The target is a LytTR family DNA-binding domain-containing protein from Erythrobacteraceae, possibly a single domain of it: MSPVRGDDTVRPKAAKLIYRLRTAIGSDLIALEMEDHYVRAHTVLGSELVLMRMRDAVAELDSLEGEQVHRSWWVARDSVTGVKRDGRNVRLQLEGGLEAPVARARLAELKQAGWL

Our starting binder is a nanobody: QVQLQESGGGLVQAGGSLRLSCAASGSDFSSRITGWYRQAPGKLRELVAAISVKGRTAYADSVKGRFTISRDNAKNTVYLQMNSLKAEDTAVYYCNAHRYEDGELQDYWGQGTQVTVSS

Predicted starting complex, target first:
């Protein structure tokens, strides 16, 4: 089980979620995906489940450029390779073939921010 | 299906260099994240280097500054240039390629090539 940092007197480095991940999957984050009570961190090298809430995981990524594009998905900006639109459904295409849905409520903001 | 074949391993003196190649055959190589892992006797397989579809690279701390990963999509080949080799780099080196298809990880490994660094 990956530990949660419990030292309140030391501010963690930006992107402290990275320190929860096994070195076998590296630190080049593509996306976070919600899975039941876990967040799955997808990196260039693989994926790993971390026992935490999506909100808390995203808060640990404040130095890394990305967006929570869906209630169940956070996406690193540098990982996006394209946008797929099928009628009203928008999906971000990510490095390595992963795809993240974009919540309809987020479409206007993400378009304005240059994600779409 | 993807088949991966490593080459370029061998015996080398400490401080020397080797270049590993991994030739891929089968389905679309350019859409896959590729990399090199190594496994020494009695140890777990560990990341050495990876290169993404967009060319982003990742390196294990123990090899940063000494090893360089690159890829040539026209030749369906990924390379690992290994400089300033140390005895600790002795291992079987494996090529890996992976991609998600319909949410499922498709993960391929080569058979490995031995690198032995003598002091």
């Amino acid at each position: 089980m990956s530990p949660v940092r419990g030292d309140d007197t030391v501010r963690p480095k930006a992107a402290k979620l990275i320190y929860r991940l096994r070195t076998a999957i590296g630190s080049d984050l593509i996306a976070l995906e919600m899975e039941d009570h876990y967040v799955r961190a997808h990196t260039v090298l693989g994926s790993e489940l971390v026992l935490m809430r999506m909100r808390d995981a995203v808060a640990e990524l404040d130095s890394l450029e990305g967006e929570q594009v869906h209630r169940s998905w956070w996406v690193a900006r540098d990982s996006v390779t394209g946008v797929k639109r099928d009628g009203r459904n928008v999906r971000l295409q990510l490095e390595g073939g992963l795809e993240a849905p974009v919540a309809r409520a987020r479409l206007a903001e993400l378009k304005q921010a240059g994600w779409l | 299906q993807v088949q991966l074949q490593e080459s370029g391993g061998g015996l080398v003196q400490a401080g020397g260099s080797l270049r590993l190649s991994c030739a891929a055959s089968g389905s679309d190589f350019s859409s896959r994240i590729t990399g090199w892992y190594r496994q020494a006797p009695g140890k777990l397989r560990e990341l050495v280097a990876a290169i993404s579809v967009k060319g982003r690279t990742a390196y294990a701390d123990s090899v940063k500054g000494r090893f360089t990963i690159s890829r040539d999509n026209a030749k369906n080949t990924v390379y690992l240039q290994m400089n300033s080799l140390k005895a600790e780099d002795t291992a079987v080196y494996y090529c890996n390629a992976h991609r998600y298809e319909d949410g499922e990880l498709q993960d391929y490994w080569g058979q490995g090539t031995q690198v032995t660094v003598s002091s």

We number both chains sequentially, without an antibody scheme. The site is mostly strands and loops, including the target's stretches from R40 to S47 and from L94 to L98. At the outset, the binder's I33, L47 and A50 cover target V44 and L45, CDR2 gathers around target E95, and CDR3 lies along target G96 to L98.

Every structure here is computed, and every change in binding is a model's judgment of the interface, never a measurement. We compare each variant with the incumbent, the leading design at that moment.

## Y100S

In CDR3, Y100 rests against target G97 and L98 and shares a backbone hydrogen bond with target G96. After Y100S, the modelled interface is plausibly less stable, so we keep the starting design. The model cannot place this variant reliably. Serine probably offers too little surface to replace the ring.

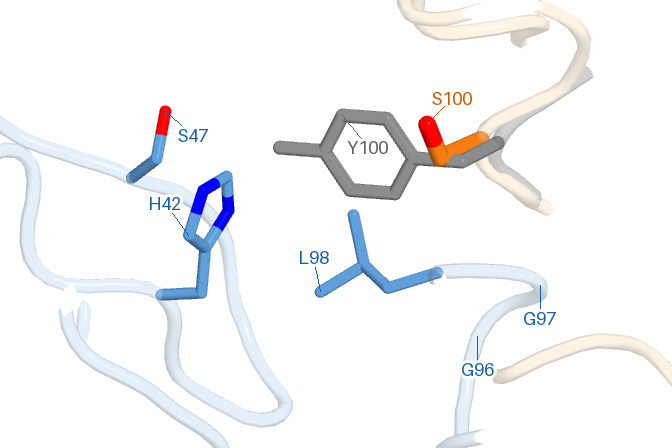
Y100S near target H42, G96 and L98, with the old side chain gray, the new one orange and the target's residues blue. Only one of the repeated predictions is pictured each time, with dashes for its possible hydrogen bonds; the text counts only contacts that most of the models share.

## H98G

Nearby in CDR3, H98 hydrogen-bonds to the backbone of target V44 and leans on target L45. With H98G, predicted affinity rises, and this becomes the incumbent.

Glycine makes no lasting contact itself, but the binder shifts. Its Y100 gains hydrogen bonds to the backbone of target T43 and G46 and settles against target G96, while its A50 and R99 lose contacts. Extra room or backbone freedom may let the tyrosine seat better.

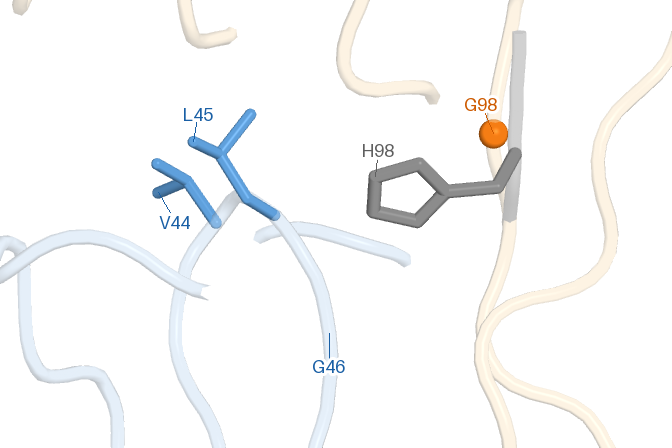
H98G beside target V44, L45 and G46.

## G98T

Next, that glycine, which has no persistent partner on the target, becomes threonine. In this binder, G98T is predicted to reduce binding sharply, and glycine stays. No dependable complex emerges. Threonine branches right beside the backbone and may restrict the loop in a way neither glycine nor histidine does.

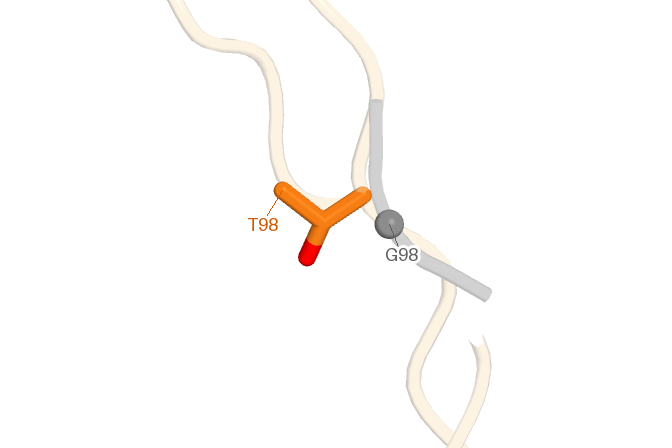
G98T, with no target residue close enough to be drawn.

## G103S

Further along CDR3, G103 only grazes target R40, H42 and S47. If we make G103S, the binder is expected to bind better, so we carry it forward. The serine hydrogen-bonds to target E33, although binder R56 loses its salt bridge to target E95. The new bond might help, or a small side chain might simply steady the loop.

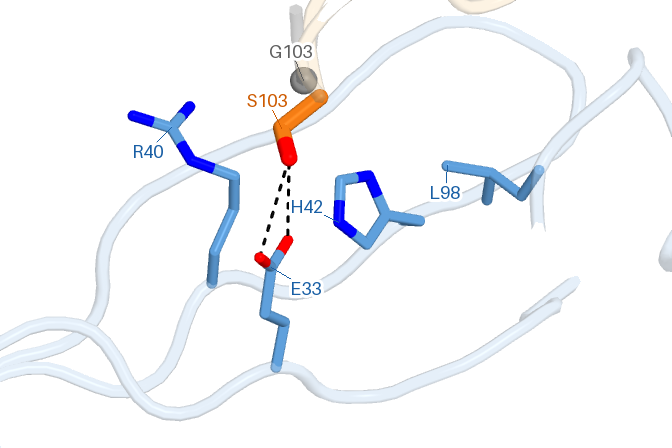
G103S among target E33, R40, H42 and L98.

## S52T

In CDR2, S52 hydrogen-bonds to target E95. After S52T, the computed interface is plausibly more stable, and threonine joins the incumbent. It keeps that bond and fits against target V44 and E95, while binder S103 picks up contact with target R40. The likely advantage is a methyl group that fills space without sacrificing the hydroxyl.

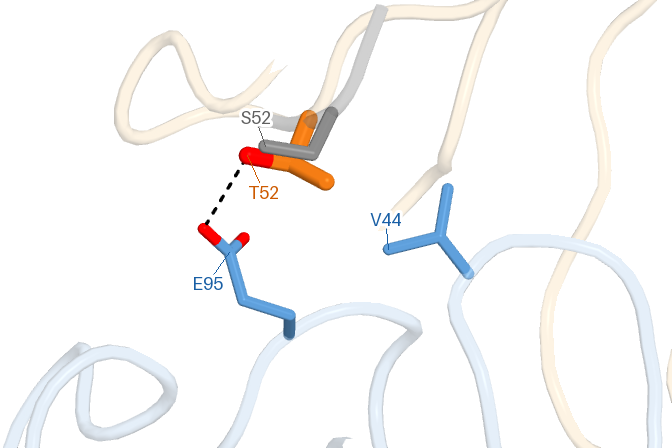
S52T between target V44 and E95.

## S103A

Binder S103 now hydrogen-bonds to target E33, touches target R40 and bonds through its backbone to target S47. With S103A, predicted affinity stays about where it was, and we retain serine.

Alanine keeps the R40 and S47 contacts but loses E33. Elsewhere, binder R56 regains its salt bridge, while binder V53 and E104 lose hydrogen bonds. The hydroxyl therefore looks dispensable, and a small side chain may be enough.

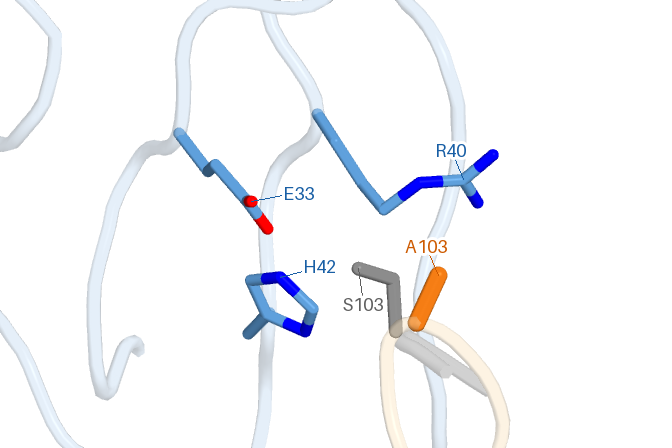
S103A near target E33, R40 and H42.

## S31N/V53D

S31, in CDR1, shares a backbone hydrogen bond with target G97, and the backbone of V53, in CDR2, bonds to target E95. In this binder, S31N/V53D boosts predicted binding, and both mutations go forward.

Asparagine keeps the backbone bond and nestles against G97. Aspartate lies against E95 and hydrogen-bonds to the backbone of target G96. Binder R56 recovers its salt bridge, though K54 and S103 each give up some contact. A closer fit along this stretch probably helps, but we cannot separate the two mutations.

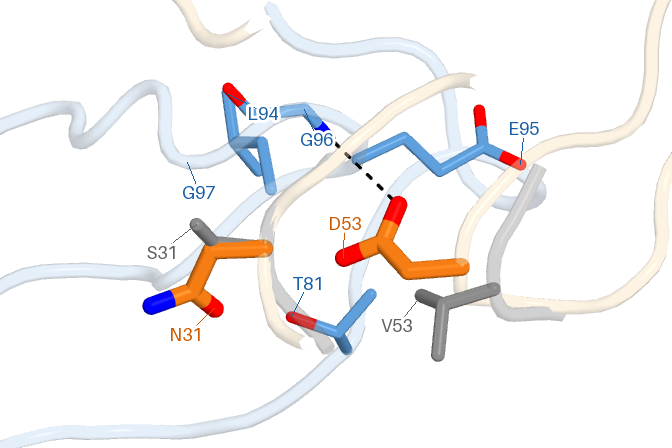
S31N/V53D with target E95, G96 and G97.

## A58P

A58, at the end of CDR2, just brushes target D28. If we make A58P, the model expects the binder to bind worse, so alanine remains. Proline sits only loosely beside target D28 and V44, and these contacts do not explain the decline. Its rigid backbone may suit this part of the nanobody poorly.

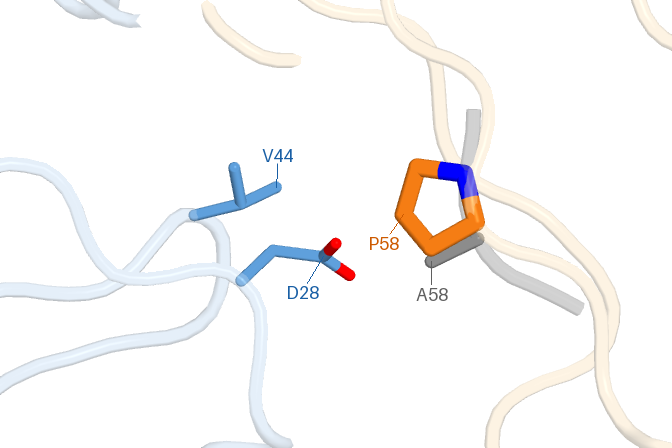
A58P next to target D28 and V44.

## R56Q/Y100S

In CDR2, R56 forms a salt bridge with target E95 and hydrogen-bonds to the backbone of target L29. Binder Y100 now contacts target H42, G96 and L98 and bonds to the backbone of T43, G46 and G96.

After R56Q/Y100S, the predicted interface is plausibly far less stable, and the incumbent stands. The model finds no trustworthy arrangement. Glutamine lacks the charge for a salt bridge, but Y100S already fared worse alone, so we cannot tell what R56Q adds.

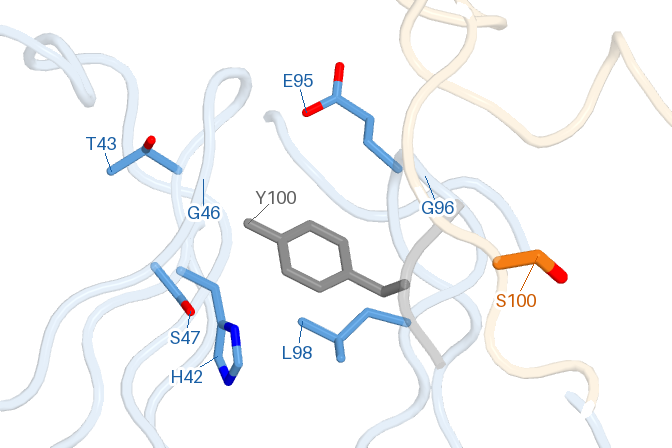
Y100S near target H42, T43, G46 and L98, with the variant laid onto the earlier design's pose.

## T52P

Binder T52 sits against target V44 and E95 and hydrogen-bonds to the latter. With T52P, computed affinity falls steeply, and we keep threonine. Proline still touches E95 but cannot donate a hydrogen bond. Binder D53 also loses its contacts, and K54 its bond to the backbone of target D78, suggesting that proline distorts the neighboring loop.

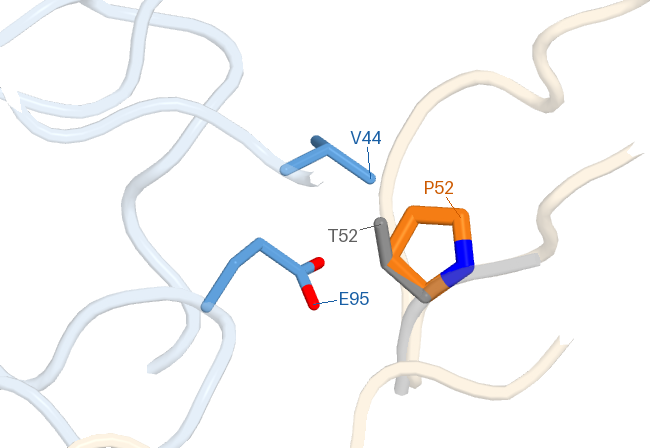
T52P beside target V44 and E95.

## I33F/Y100T

I33, in CDR1, lies against target V44 and G96, while binder Y100 spans the target from H42 to L98. In this binder, I33F/Y100T greatly reduces predicted binding, and neither mutation is kept. The binder's placement becomes uncertain. Phenylalanine may crowd the interface, and threonine lacks tyrosine's reach; either could be responsible.

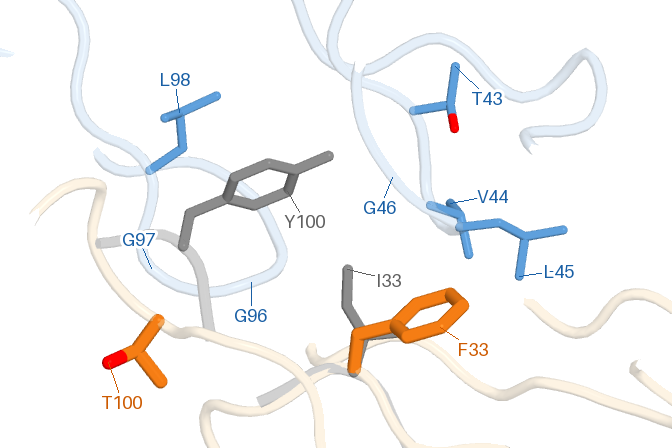
I33F/Y100T near target V44, G96 and L98, with the variant laid onto the earlier design's pose.

## Y100L/S103I

Both positions lie in CDR3, where Y100 bonds to the backbone of target T43, G46 and G96, and S103 to target E33. If we make Y100L/S103I, the binder is predicted to bind much worse, leaving the incumbent unchanged.

Leucine preserves the G96 bond and contact with target L98, but loses H42, T43 and G46. Isoleucine finds no stable partner. Binder E104 loses its salt bridge to target R40, and binder L105 leaves target L45 and G46, although binder A58 gains contacts. Hydrophobic bulk apparently cannot hold this loop in place by itself.

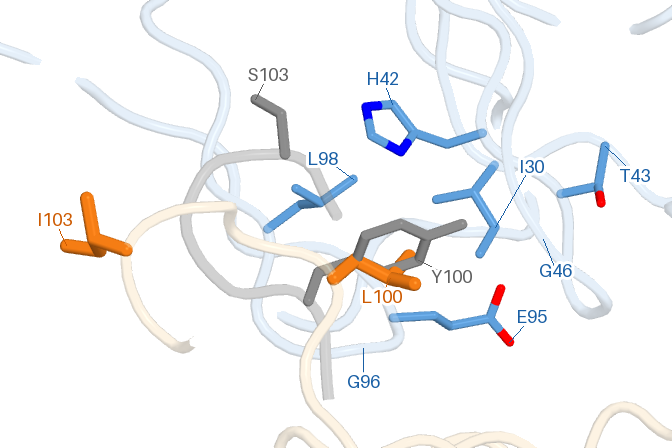
Y100L/S103I with target H42, T43, G46, G96 and L98.

## T52W

We return to binder T52, with its hydrogen bond to target E95 and its contact with target V44. After T52W, the modelled interface is plausibly much less stable, and threonine stays. The model settles on no convincing complex. Tryptophan is probably too large for a space that accommodates serine or threonine.

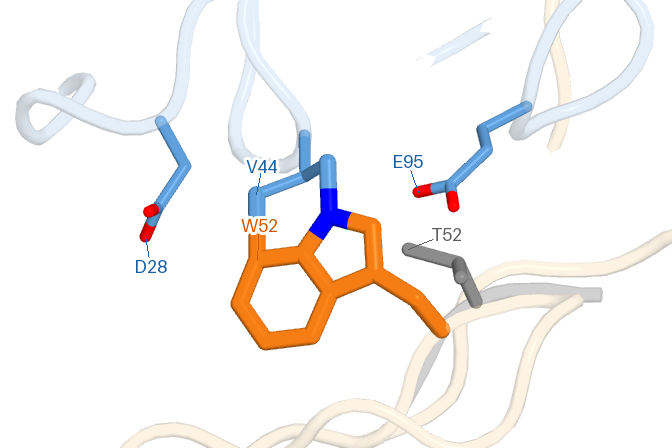
T52W near target D28, V44 and E95.

## N31Y/R99K

Binder N31 rests on target G97 and shares a backbone bond with it, while R99, in CDR3, only skims target G96 and G97. With N31Y/R99K, predicted affinity falls, and we discard the pair. Tyrosine keeps the backbone bond but loses the snug fit, and lysine merely brushes G96. Looser contact around G97 may be the cost, though neither mutation is isolated.

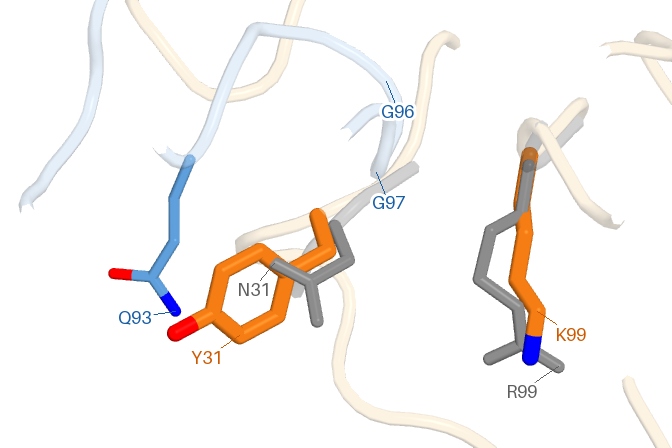
N31Y/R99K near target Q93, G96 and G97.

## N31D/Y100T

This variant changes binder N31, which lies against target G97, and Y100, which links the target's T43 and G46 to its G96. In this binder, N31D/Y100T is expected to reduce binding severely, so the incumbent holds.

Aspartate retains only the backbone bond, and threonine touches only target H42. Binder A58 gains contacts, but I33 leaves target V44, and S103 and E104 lose their links to target E33 and R40. Losing the tyrosine fits the earlier pattern, although the aspartate may contribute.

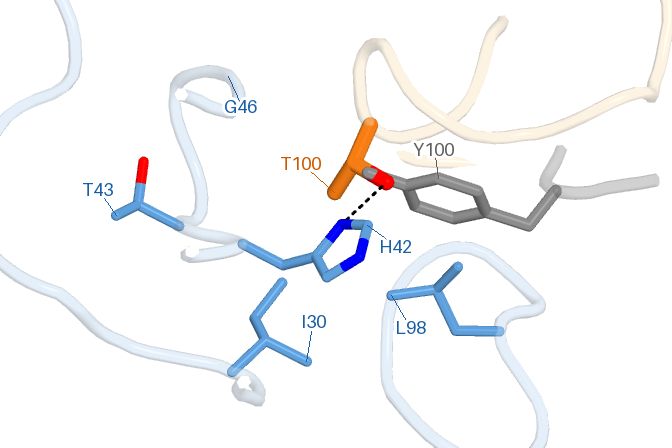
Y100T near target H42, T43, G46 and L98, with the old binder laid onto the new pose.

## K54G/A58V

In CDR2, K54 hydrogen-bonds to the backbone of target D78 and V80 and contacts target D78, T81 and E95. Binder A58 hardly reaches target D28. If we make K54G/A58V, the binder is predicted to bind better, and this becomes the incumbent.

Glycine gives up the lysine's bonds and only grazes T81 and E95, while valine fits against target D28 and V44. Valine may fill a gap without proline's backbone constraint, or glycine may relax the loop; the pair shares the credit.

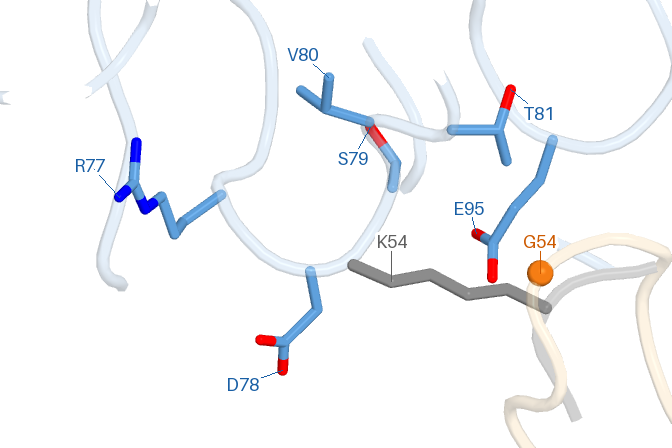
K54G near target D78, V80, T81 and E95.

## I33W/R56M

Binder I33 covers target V44 and G96, and binder R56 reaches both target E95 and the backbone of target L29. After I33W/R56M, the computed interface is plausibly far less stable, and we keep both original residues. No reliable binding geometry appears. Tryptophan may be too bulky, and methionine cannot form arginine's polar links, but their effects remain entangled.

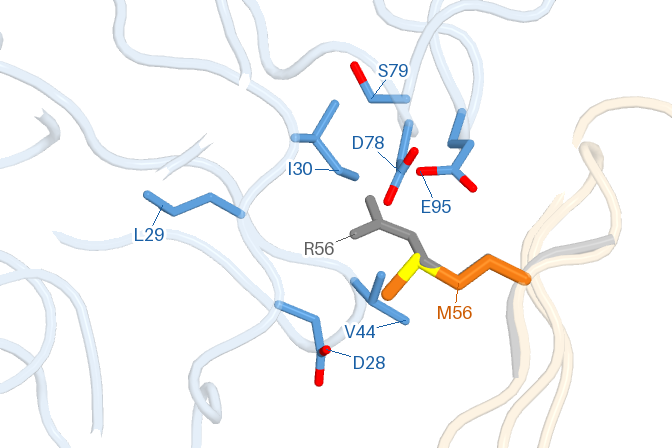
R56M near target D28, L29 and E95, with the variant laid onto the earlier design's pose.

## What this target wants

The best design carries S31N/S52T/V53D/K54G/A58V/H98G/G103S. Its interface is modelled with confidence, and it is predicted to bind far better than the start: QVQLQESGGGLVQAGGSLRLSCAASGSDFSNRITGWYRQAPGKLRELVAAITDGGRTVYADSVKGRFTISRDNAKNTVYLQMNSLKAEDTAVYYCNAGRYEDSELQDYWGQGTQVTVSS

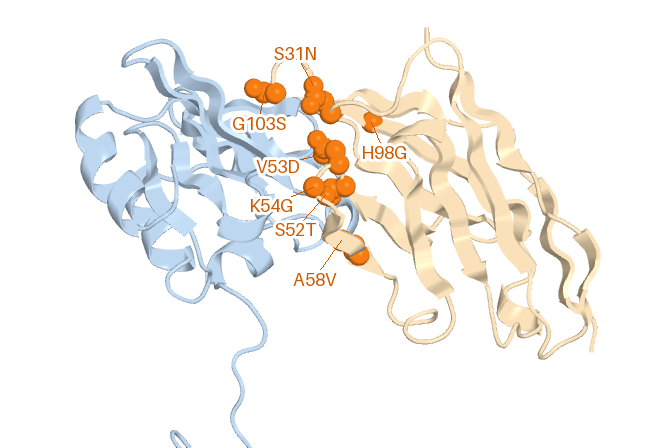
The whole final complex, with the target pale blue, the binder pale orange and side chains that differ from the start as orange spheres.

The predictions favor tyrosine at binder position 100, with a ring to meet target H42 and L98 and a hydroxyl to reach the target's backbone. Every variant replacing it fares worse. Around it, they favor glycine at 98 and a small residue, serine or alanine, at 103. Binder E104 pairs with target R40.

Opposite target E95, the model prefers a compact hydroxyl-bearing residue at binder position 52, especially threonine. Binder R56 supplies a salt bridge, and binder I33, L47, V58 and L105 cover target V44 and L45 with aliphatic side chains. The binder's N31 with D53, and G54 with V58, are favored as pairs.

The predictions argue against proline at binder positions 52 and 58, tryptophan at 52 and threonine at 98. More tentatively, because these changes only come in combination, they discourage aromatics at 31 and 33, isoleucine at 103 and loss of the positive charge at 56.